HypA, a hydrogenase maturation factor from Campylobacter, poses a mixed chemical problem. The site combines an exposed strand edge, whose backbone offers hydrogen bonds, with a largely hydrophobic surface on the neighbouring helices, and charged side chains lie around both. A 93-residue minibinder has to meet all of these at once.

Target sequence: MHELSIVQNLVSLCEKNAAKENAKEISKIEIKVGRLSGVEPHYLQSAFDVYKAGTICENAELVINLQGIVIECLECGFGGELNENDFTCPKCKSQNLKVTDGEDMYLMRLEMK

Starting binder sequence: NNVRVIRKLDKNGEPVRIVIMEAKLPDEEMRKDPAKWARNLVARTERLGASKETLELGYELIEDLLAAFPVTEKQAKTFEEVFEKLKELIAAN

A model of the two together, with the target as the first chain:
Amino acid sequence: MHELSIVQNLVSLCEKNAAKENAKEISKIEIKVGRLSGVEPHYLQSAFDVYKAGTICENAELVINLQGIVIECLECGFGGELNENDFTCPKCKSQNLKVTDGEDMYLMRLEMK
Amino acid sequence: NNVRVIRKLDKNGEPVRIVIMEAKLPDEEMRKDPAKWARNLVARTERLGASKETLELGYELIEDLLAAFPVTEKQAKTFEEVFEKLKELIAAN
Repeated sequence: MHELSIVQNLVSLCEKNAAKENAKEISKIEIKVGRLSGVEPHYLQSAFDVYKAGTICENAELVINLQGIVIECLECGFGGELNENDFTCPKCKSQNLKVTDGEDMYLMRLEMK
Repeated sequence: NNVRVIRKLDKNGEPVRIVIMEAKLPDEEMRKDPAKWARNLVARTERLGASKETLELGYELIEDLLAAFPVTEKQAKTFEEVFEKLKELIAAN
């Protein structure tokens, strides 16, 4: 579900940027996808491969970079990425955490010609 | 916010532009209706004259969507119509 909406918005954003630069083709797209976003990278890639047809993204390579869960511990002030499968502070083991990265998706880089 | 554009030449001497940014991709909840999305995708691929390979990838994507989520009887019927249309388009190529 989320993957489909993301692909539509991604291609729209690519078109806007290409228009600003008077570019005719997007060759590479790099995005950051948070692990808490609920986005399945495989489905996102497949949806993009179909949706890109006939657009300025038709020949584009999509690079998906996964972003781990980054927190700020409200008990001890530790800031950093969580250990795999462990939702407690790596330093003090508190569960009182604030997520600061890993929930959303971002367009990070476009290469166009 | 911080958008940077780098303009350079590729290995063939052709102009390349690299736009560096951090632009949040909105997760708009268009109606939670995967069948409608599938119908719109098929209509798009037909309008744009998608290749047989692209249509076959579309078929696989839509199979995965149907398998991944419980759907209503109405949504299942729409998926049937989508698959029939895709088969026609694939066969015409």

All structures and binding effects described here are model predictions, not experimental findings. Each variant is made from the running best, initially the starting binder, and is compared with it. Substitutions are always in the binder.

## Variant 1: Ala23Ile

Binder Ala23 lies in a loop that follows the target's strand edge, making a backbone hydrogen bond with target Leu107. Per the model, Ala23Ile probably leaves affinity about the same. Isoleucine keeps that bond and reaches target Leu13, but the added hydrophobic contact apparently brings little. The starting binder remains the running best.

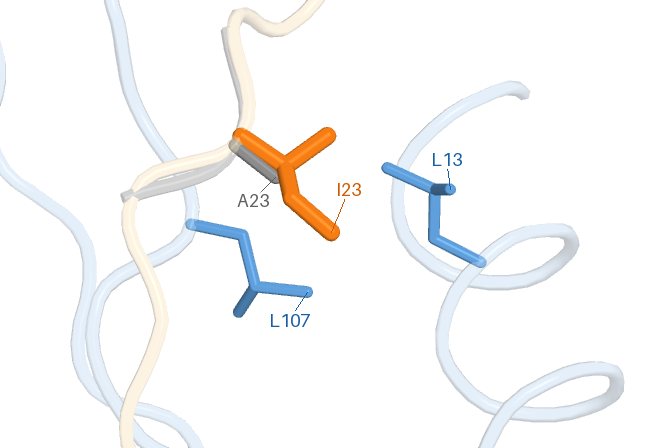
Ala23Ile, with the old side chain in gray, the new one in orange, and target Leu13 and Leu107 in blue. The close-ups each come from a single predicted structure, whose polar contacts are dashed; the description keeps to bonds found in a majority of the models.

## Variant 2: Pro26Thr and Met30Ala

Binder Pro26, in the same loop, rests against target Asn9 and hydrogen-bonds to it through its backbone, while Met30 in helix 1 has no steady target contact. If the binder is given Pro26Thr and Met30Ala, it will likely bind the target better. Thr26 keeps the hydrogen bond, and Ala30 makes no lasting contact. Elsewhere, binder Trp37, Leu41 and Arg44 gain contacts with target Ser5, Leu4 and Tyr51 respectively, while Leu65 and Phe69 lose theirs. The binder may settle differently, but neither substitution can be credited alone. Both are carried forward.

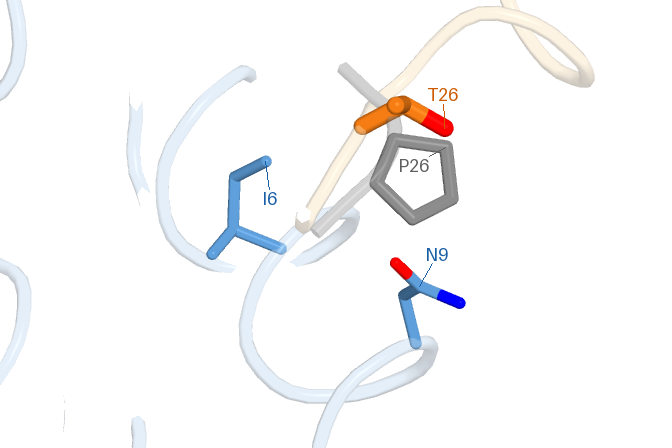
Pro26Thr beside target Ile6 and Asn9.

## Variant 3: Arg17Gln

Binder Arg17, on strand 2, forms a salt bridge with target Glu21 and pairs its backbone with target Met112. Predicted binding by the Arg17Gln variant resembles that of the running best. Glutamine holds on to Met112 but loses Glu21, suggesting that this salt bridge is dispensable. The substitution is not kept.

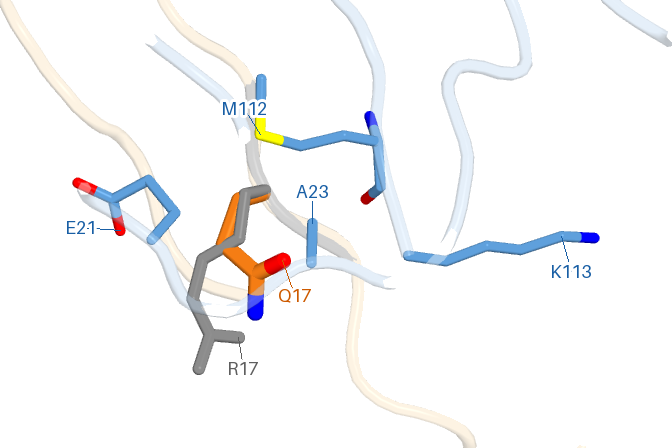
Arg17Gln with target Glu21, Ala23, Met112 and Lys113.

## Variant 4: Leu25Ile and Leu48Phe

Binder loop residue Leu25 nestles among target Ile6, Asn9, Leu10, Met105 and Tyr106, while Leu48 in helix 2 only grazes target Gly54. As a variant of the running best, Leu25Ile with Leu48Phe is predicted to be about equally effective. Ile25 additionally reaches target Ile31 and Leu107, and Phe48 lies against Gly54. Either the extra contacts add little or the substitutions offset each other. Neither is kept.

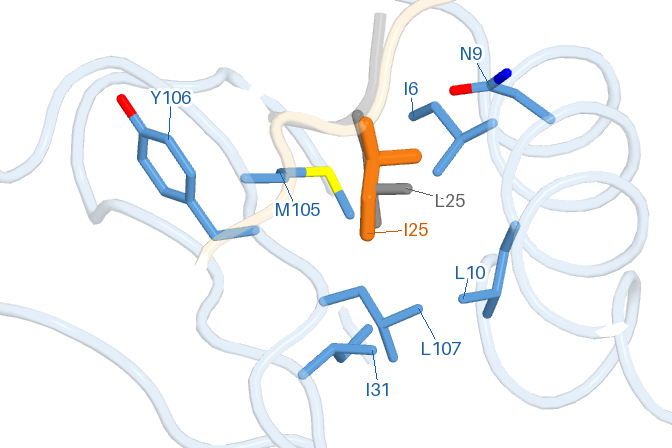
Leu25Ile among target Ile6, Asn9, Leu10, Ile31, Met105, Tyr106 and Leu107.

## Variant 5: Ile18Arg

Binder Ile18, on strand 2, leans against target Arg109. The complex formed by the target and the binder bearing Ile18Arg is predicted to be looser than with the running best. Arg18 still touches Arg109 and gains a salt bridge with target Glu111. That gain may be outweighed by placing positive charges together, or by losing a β-branched residue well suited to a strand. Ile18 stays.

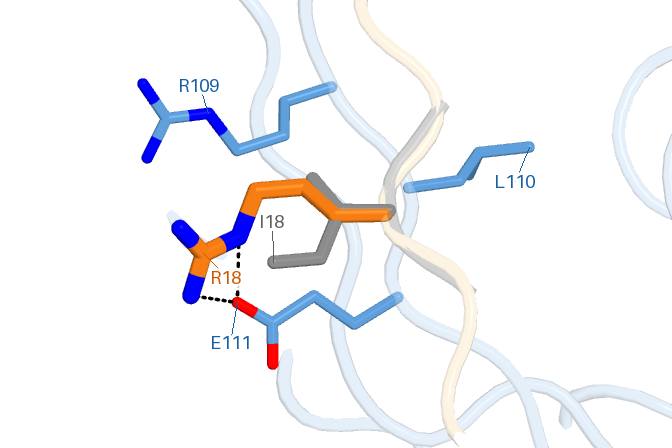
Ile18Arg opposite target Arg109, Leu110 and Glu111.

## Variant 6: Ala23Glu

Binder loop residue Ala23 still meets the target only through its backbone bond with Leu107. Per the model, Ala23Glu probably boosts affinity for the target. Glutamate keeps that bond and touches target Leu13, while binder Arg44 gains contacts with target Ala53 and Gly54. Isoleucine also reaches Leu13 without benefit, so the advantage may come from a polar tip suited to a partly exposed position, or from the shifts elsewhere. Glu23 is carried forward.

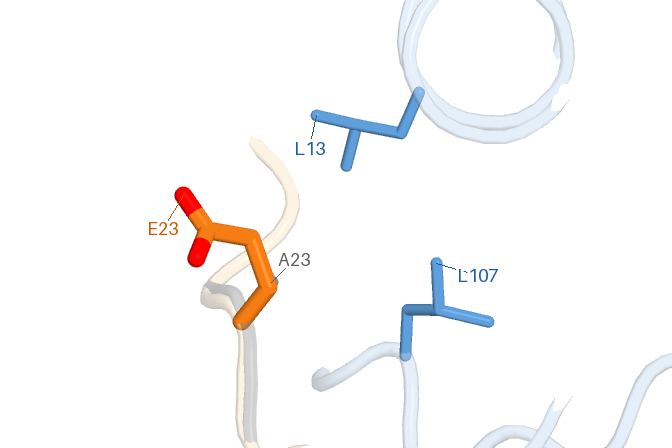
Ala23Glu beside target Leu13 and Leu107.

## Variant 7: Thr54Met

Binder Thr54, in helix 3, just brushes target Val50. If the binder is given Thr54Met, it is expected to bind the target worse. Methionine packs against target Val50 and Ala53, but binder Leu61 loses Val50, and Arg44 and Asp64 also give up contacts. The longer side chain may crowd its neighbours away from the target. Thr54 stays.

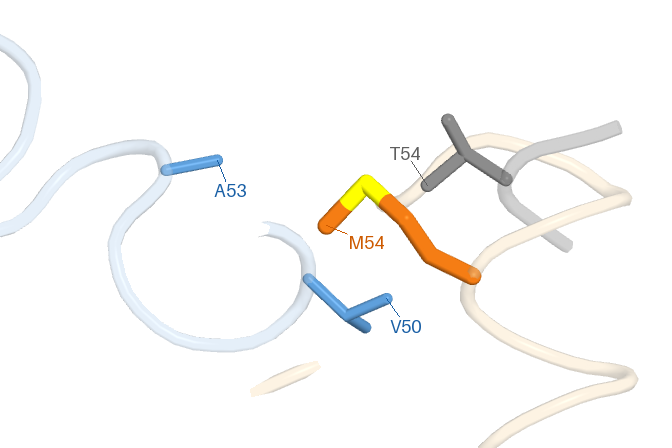
Thr54Met near target Val50 and Ala53.

## Variant 8: Phe69Ala

Binder Phe69, in the loop after helix 3, rests on target Ser5. Modelled binding by the Phe69Ala variant trails that of the running best. Alanine makes no steady target contact, and binder Ala30 also loses touch with Ser5. The ring plausibly fills space that supports this corner of the interface, and it is retained.

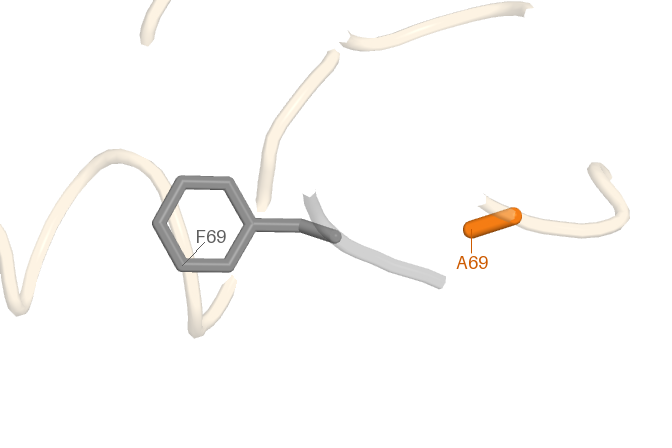
Phe69Ala, with the old binder laid onto the new pose and no target residue close enough to draw.

## Variant 9: Arg17Leu

On strand 2, binder Arg17 engages both the charge and the backbone of target Glu21, and also pairs with target Met112. As a variant of the running best, Arg17Leu is a weaker binder in the prediction. Leucine touches both residues but makes no polar bond to Glu21. Since glutamine gives up Glu21 without penalty, the likelier trouble is a purely hydrophobic side chain in polar surroundings. Arg17 stays.

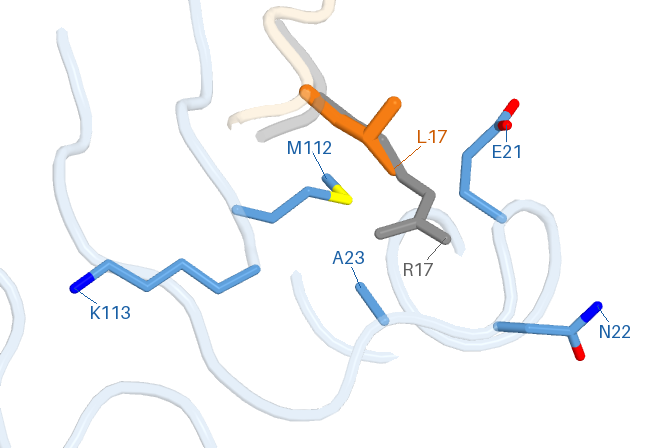
Arg17Leu with target Glu21, Asn22, Ala23, Met112 and Lys113.

## Variant 10: Leu48Tyr

Binder Leu48, in helix 2, now sits against Ala53 in a target loop. The complex with the binder bearing Leu48Tyr is computed to be looser than with the running best. Tyrosine contacts target Gly54 instead, and binder Arg44 loses both Gly54 and its hydrogen bonds to the target backbone. The ring may displace Arg44, although phenylalanine is tolerated alongside Leu25Ile in an earlier background, so bulk alone is an incomplete explanation. Leu48 stays.

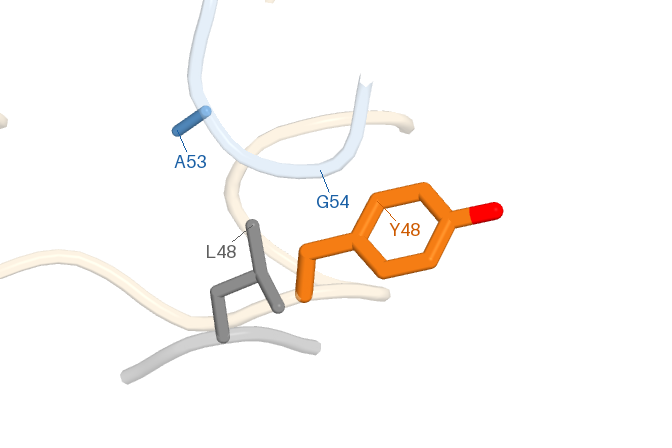
Leu48Tyr beside target Ala53 and Gly54.

## Variant 11: Glu22Ile and Leu57Arg

Binder loop residue Glu22 forms a salt bridge with target Lys32 and lies across target Tyr106 and Met108, while Leu57 in helix 3 covers target Val50. Per the model, Glu22Ile with Leu57Arg probably lowers affinity sharply. Ile22 keeps the packing but loses the salt bridge, and Arg57 hardly reaches Val50. Removing a charge pair and bringing a charge to a hydrophobic patch could both hurt, in unknown proportions. Neither substitution is kept.

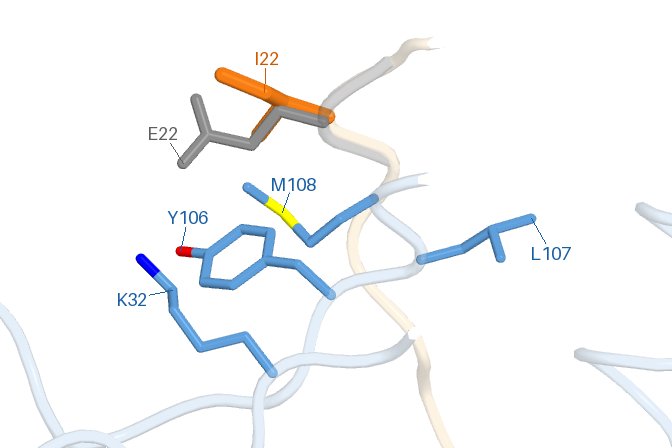
Glu22Ile with target Lys32, Tyr106, Leu107 and Met108.

## Variant 12: Glu22Arg and Lys24Arg

In the binder loop, Glu22 pairs with target Lys32, and Lys24 with target Asp104. If the binder is given Glu22Arg and Lys24Arg, it is predicted to bind the target worse. Arg24 preserves its salt bridge, whereas Arg22 puts a positive charge near Lys32. Repulsion is a plausible cause, though this variant does not isolate it. The running best is unchanged.

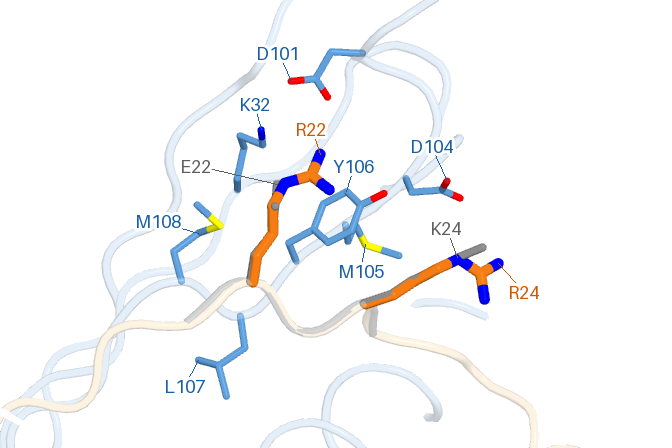
Glu22Arg and Lys24Arg facing target residues including Lys32, Asp104, Tyr106 and Met108.

## Variant 13: Lys24Leu

Besides its salt bridge with target Asp104, binder Lys24 lays its side chain along target Tyr106. As a variant of the running best, Lys24Leu is expected to be a weaker binder. Leucine touches both residues but cannot pair with the aspartate, suggesting that charge matters here beyond packing. Lys24 stays.

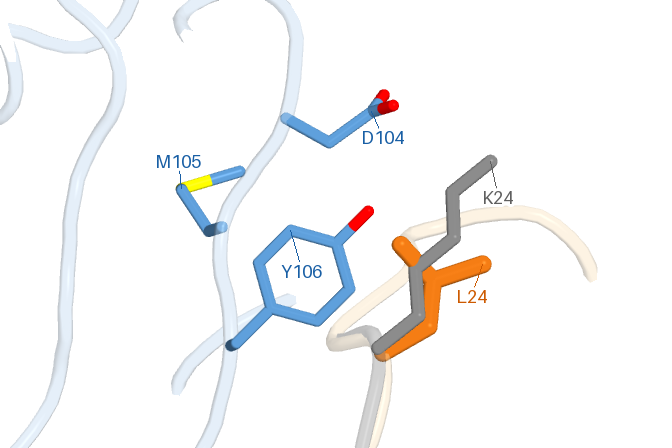
Lys24Leu against target Asp104, Met105 and Tyr106.

## Variant 14: Glu29Asp and Arg44Ser

Binder Glu29, in helix 1, touches target Gln8. Binder Arg44, in helix 2, hydrogen-bonds to the backbone of target Tyr51 and Ala53 and lies against Gly54 and Thr55. The modelled complex with Glu29Asp and Arg44Ser is likely far looser than with the running best. Neither new residue keeps a steady target contact, presumably because both are too short. Their separate costs are unknown, and neither is kept.

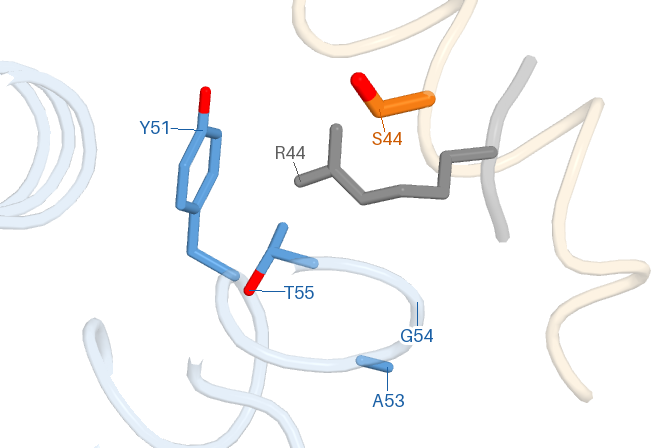
Arg44Ser with target Tyr51, Ala53, Gly54 and Thr55.

## Variant 15: Trp37Leu

Binder Trp37, in helix 2, sits among target Leu4, Gln8 and Tyr51 and hydrogen-bonds to the tyrosine. The complex with the binder bearing Trp37Leu is predicted to be far tighter than with the running best. Leucine touches the same residues without that bond. Nearby, binder Glu29 and the Ala30 backbone gain hydrogen bonds to Gln8, and binder Leu41 regains Leu4. The smaller hydrophobic side chain probably lets the helices seat more closely. Leu37 is carried forward.

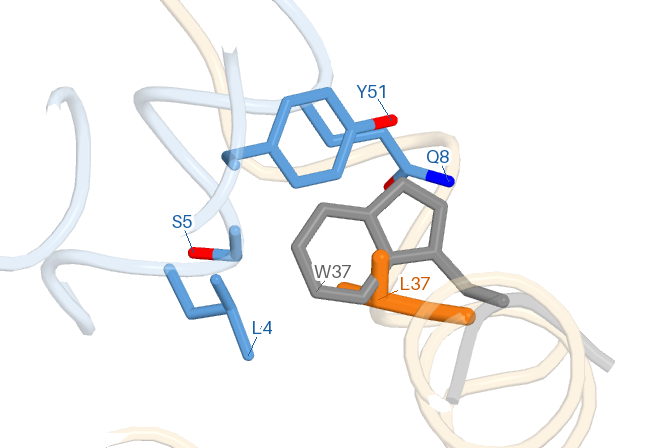
Trp37Leu among target Leu4, Ser5, Gln8 and Tyr51.

## Variant 16: Ile20Val and Leu37Glu

Binder Ile20, on strand 2, only skims target Met108, while Leu37 contacts target Leu4, Gln8 and Tyr51. Per the model, Ile20Val with Leu37Glu probably lowers affinity greatly. Val20 remains peripheral, but Glu37 loses Leu4 and Tyr51, and binder Glu29 lets go of Gln8. A carboxylate in a hydrophobic niche is the likelier cause, although valine could contribute. Neither substitution is kept.

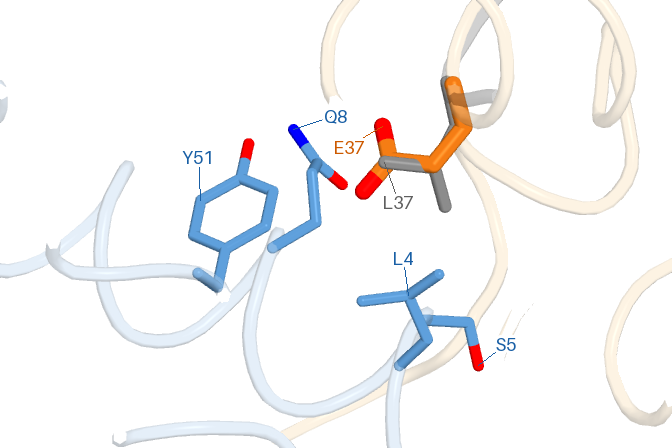
Leu37Glu with target Leu4, Ser5, Gln8 and Tyr51.

## Variant 17: Met21Lys and Glu60Val

Binder loop residue Met21 packs against target Leu107, Met108 and Leu110, while Glu60 in helix 3 has only glancing contact with target Tyr43. Given Met21Lys and Glu60Val, the binder is expected to bind much as before. Lys21 keeps the backbone bond with Met108 and exchanges the packing for a hydrogen bond to target Asn17, perhaps an even trade. Val60 remains marginal. The running best is unchanged.

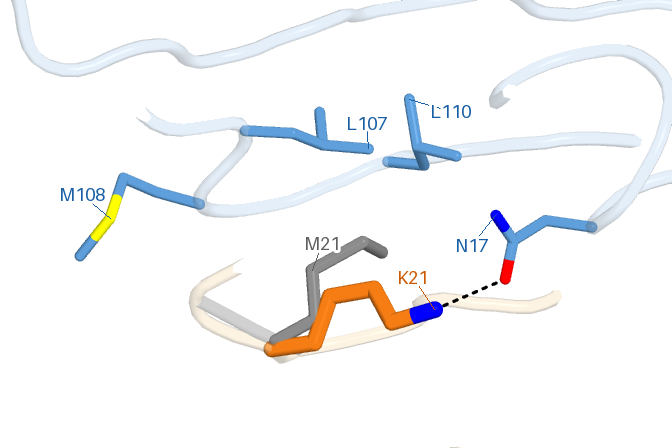
Met21Lys near target Asn17, Leu107, Met108 and Leu110.

## Variant 18: Arg17Tyr and Asp27Gln

Binder Arg17, on strand 2, hydrogen-bonds to the backbone of target Glu21 and Met112, while binder loop residue Asp27 lightly touches target Met1, Ser5 and Ile6. Computed binding with Arg17Tyr and Asp27Gln resembles that of the running best. Tyr17 lies against target Glu21, Ala23 and Met112, and Gln27 hydrogen-bonds to target Ser5 and the His2 backbone. Binder Asp64 and Leu65 lose His2, so gains and losses may cancel. Neither substitution is kept.

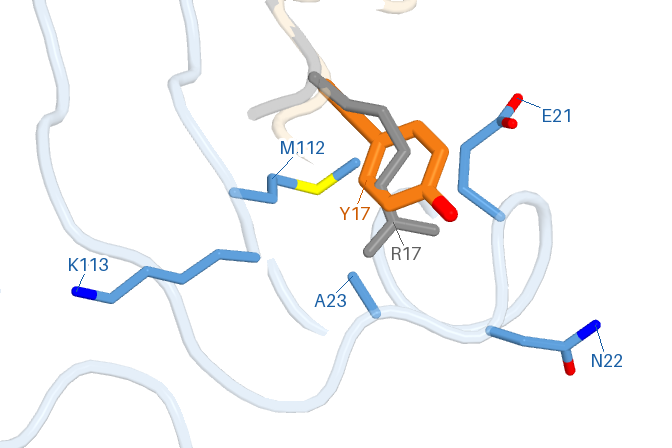
Arg17Tyr with target Glu21, Asn22, Ala23, Met112 and Lys113.

## What the predictions favor

The overall best design carries Ala23Glu, Pro26Thr, Met30Ala and Trp37Leu. It is predicted to bind far better than the starting binder, and its interface is modelled with confidence.

Final binder sequence: NNVRVIRKLDKNGEPVRIVIMEEKLTDEEARKDPAKLARNLVARTERLGASKETLELGYELIEDLLAAFPVTEKQAKTFEEVFEKLKELIAAN

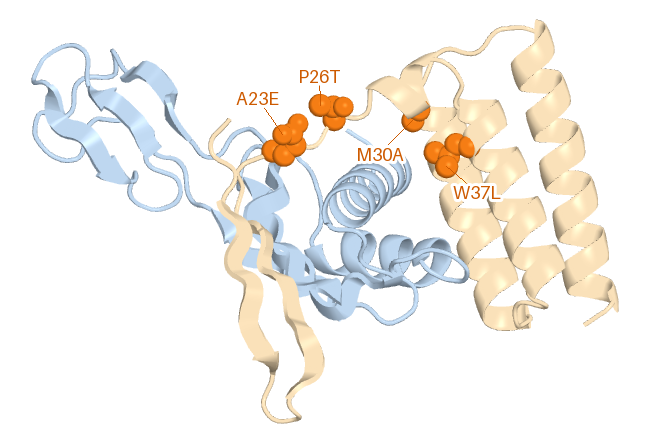
The whole final complex, with the target in pale blue, the binder in pale orange, and side chains that differ from the start as orange spheres.

Along the strand edge, the predictions favor a binder whose residues 17 to 25 pair their backbone with the target from Met112 to Met105, with an aliphatic side chain at 25 tucked against target Ile6 and Leu10. They prefer complementary charges beside this seam: a base at 24 for target Asp104 and probably an acid at 22 for target Lys32. Glutamate is favored at binder position 23 and isoleucine over arginine at 18, while 17 appears to accept varied side chains that carry a polar group.

Against the target's helices, the predictions favor moderately sized hydrophobic residues, above all leucine at binder position 37, facing target Leu4, Gln8 and Tyr51. Binder leucines 41, 57 and 61 cover target Val50, the long Arg44 reaches the backbone of target Tyr51 and Ala53, and Phe69 supplies bulk near target Ser5.

The predictions disfavor leucine at binder positions 17 and 24, methionine at 54, tyrosine at 48 and alanine at 69. On the evidence of paired substitutions, they also argue against charges at 37 and 57 and against shortening 29 and 44 together. Extra contacts alone are a poor guide: the favored side chain matches the local chemistry and leaves its neighbours room to reach the target.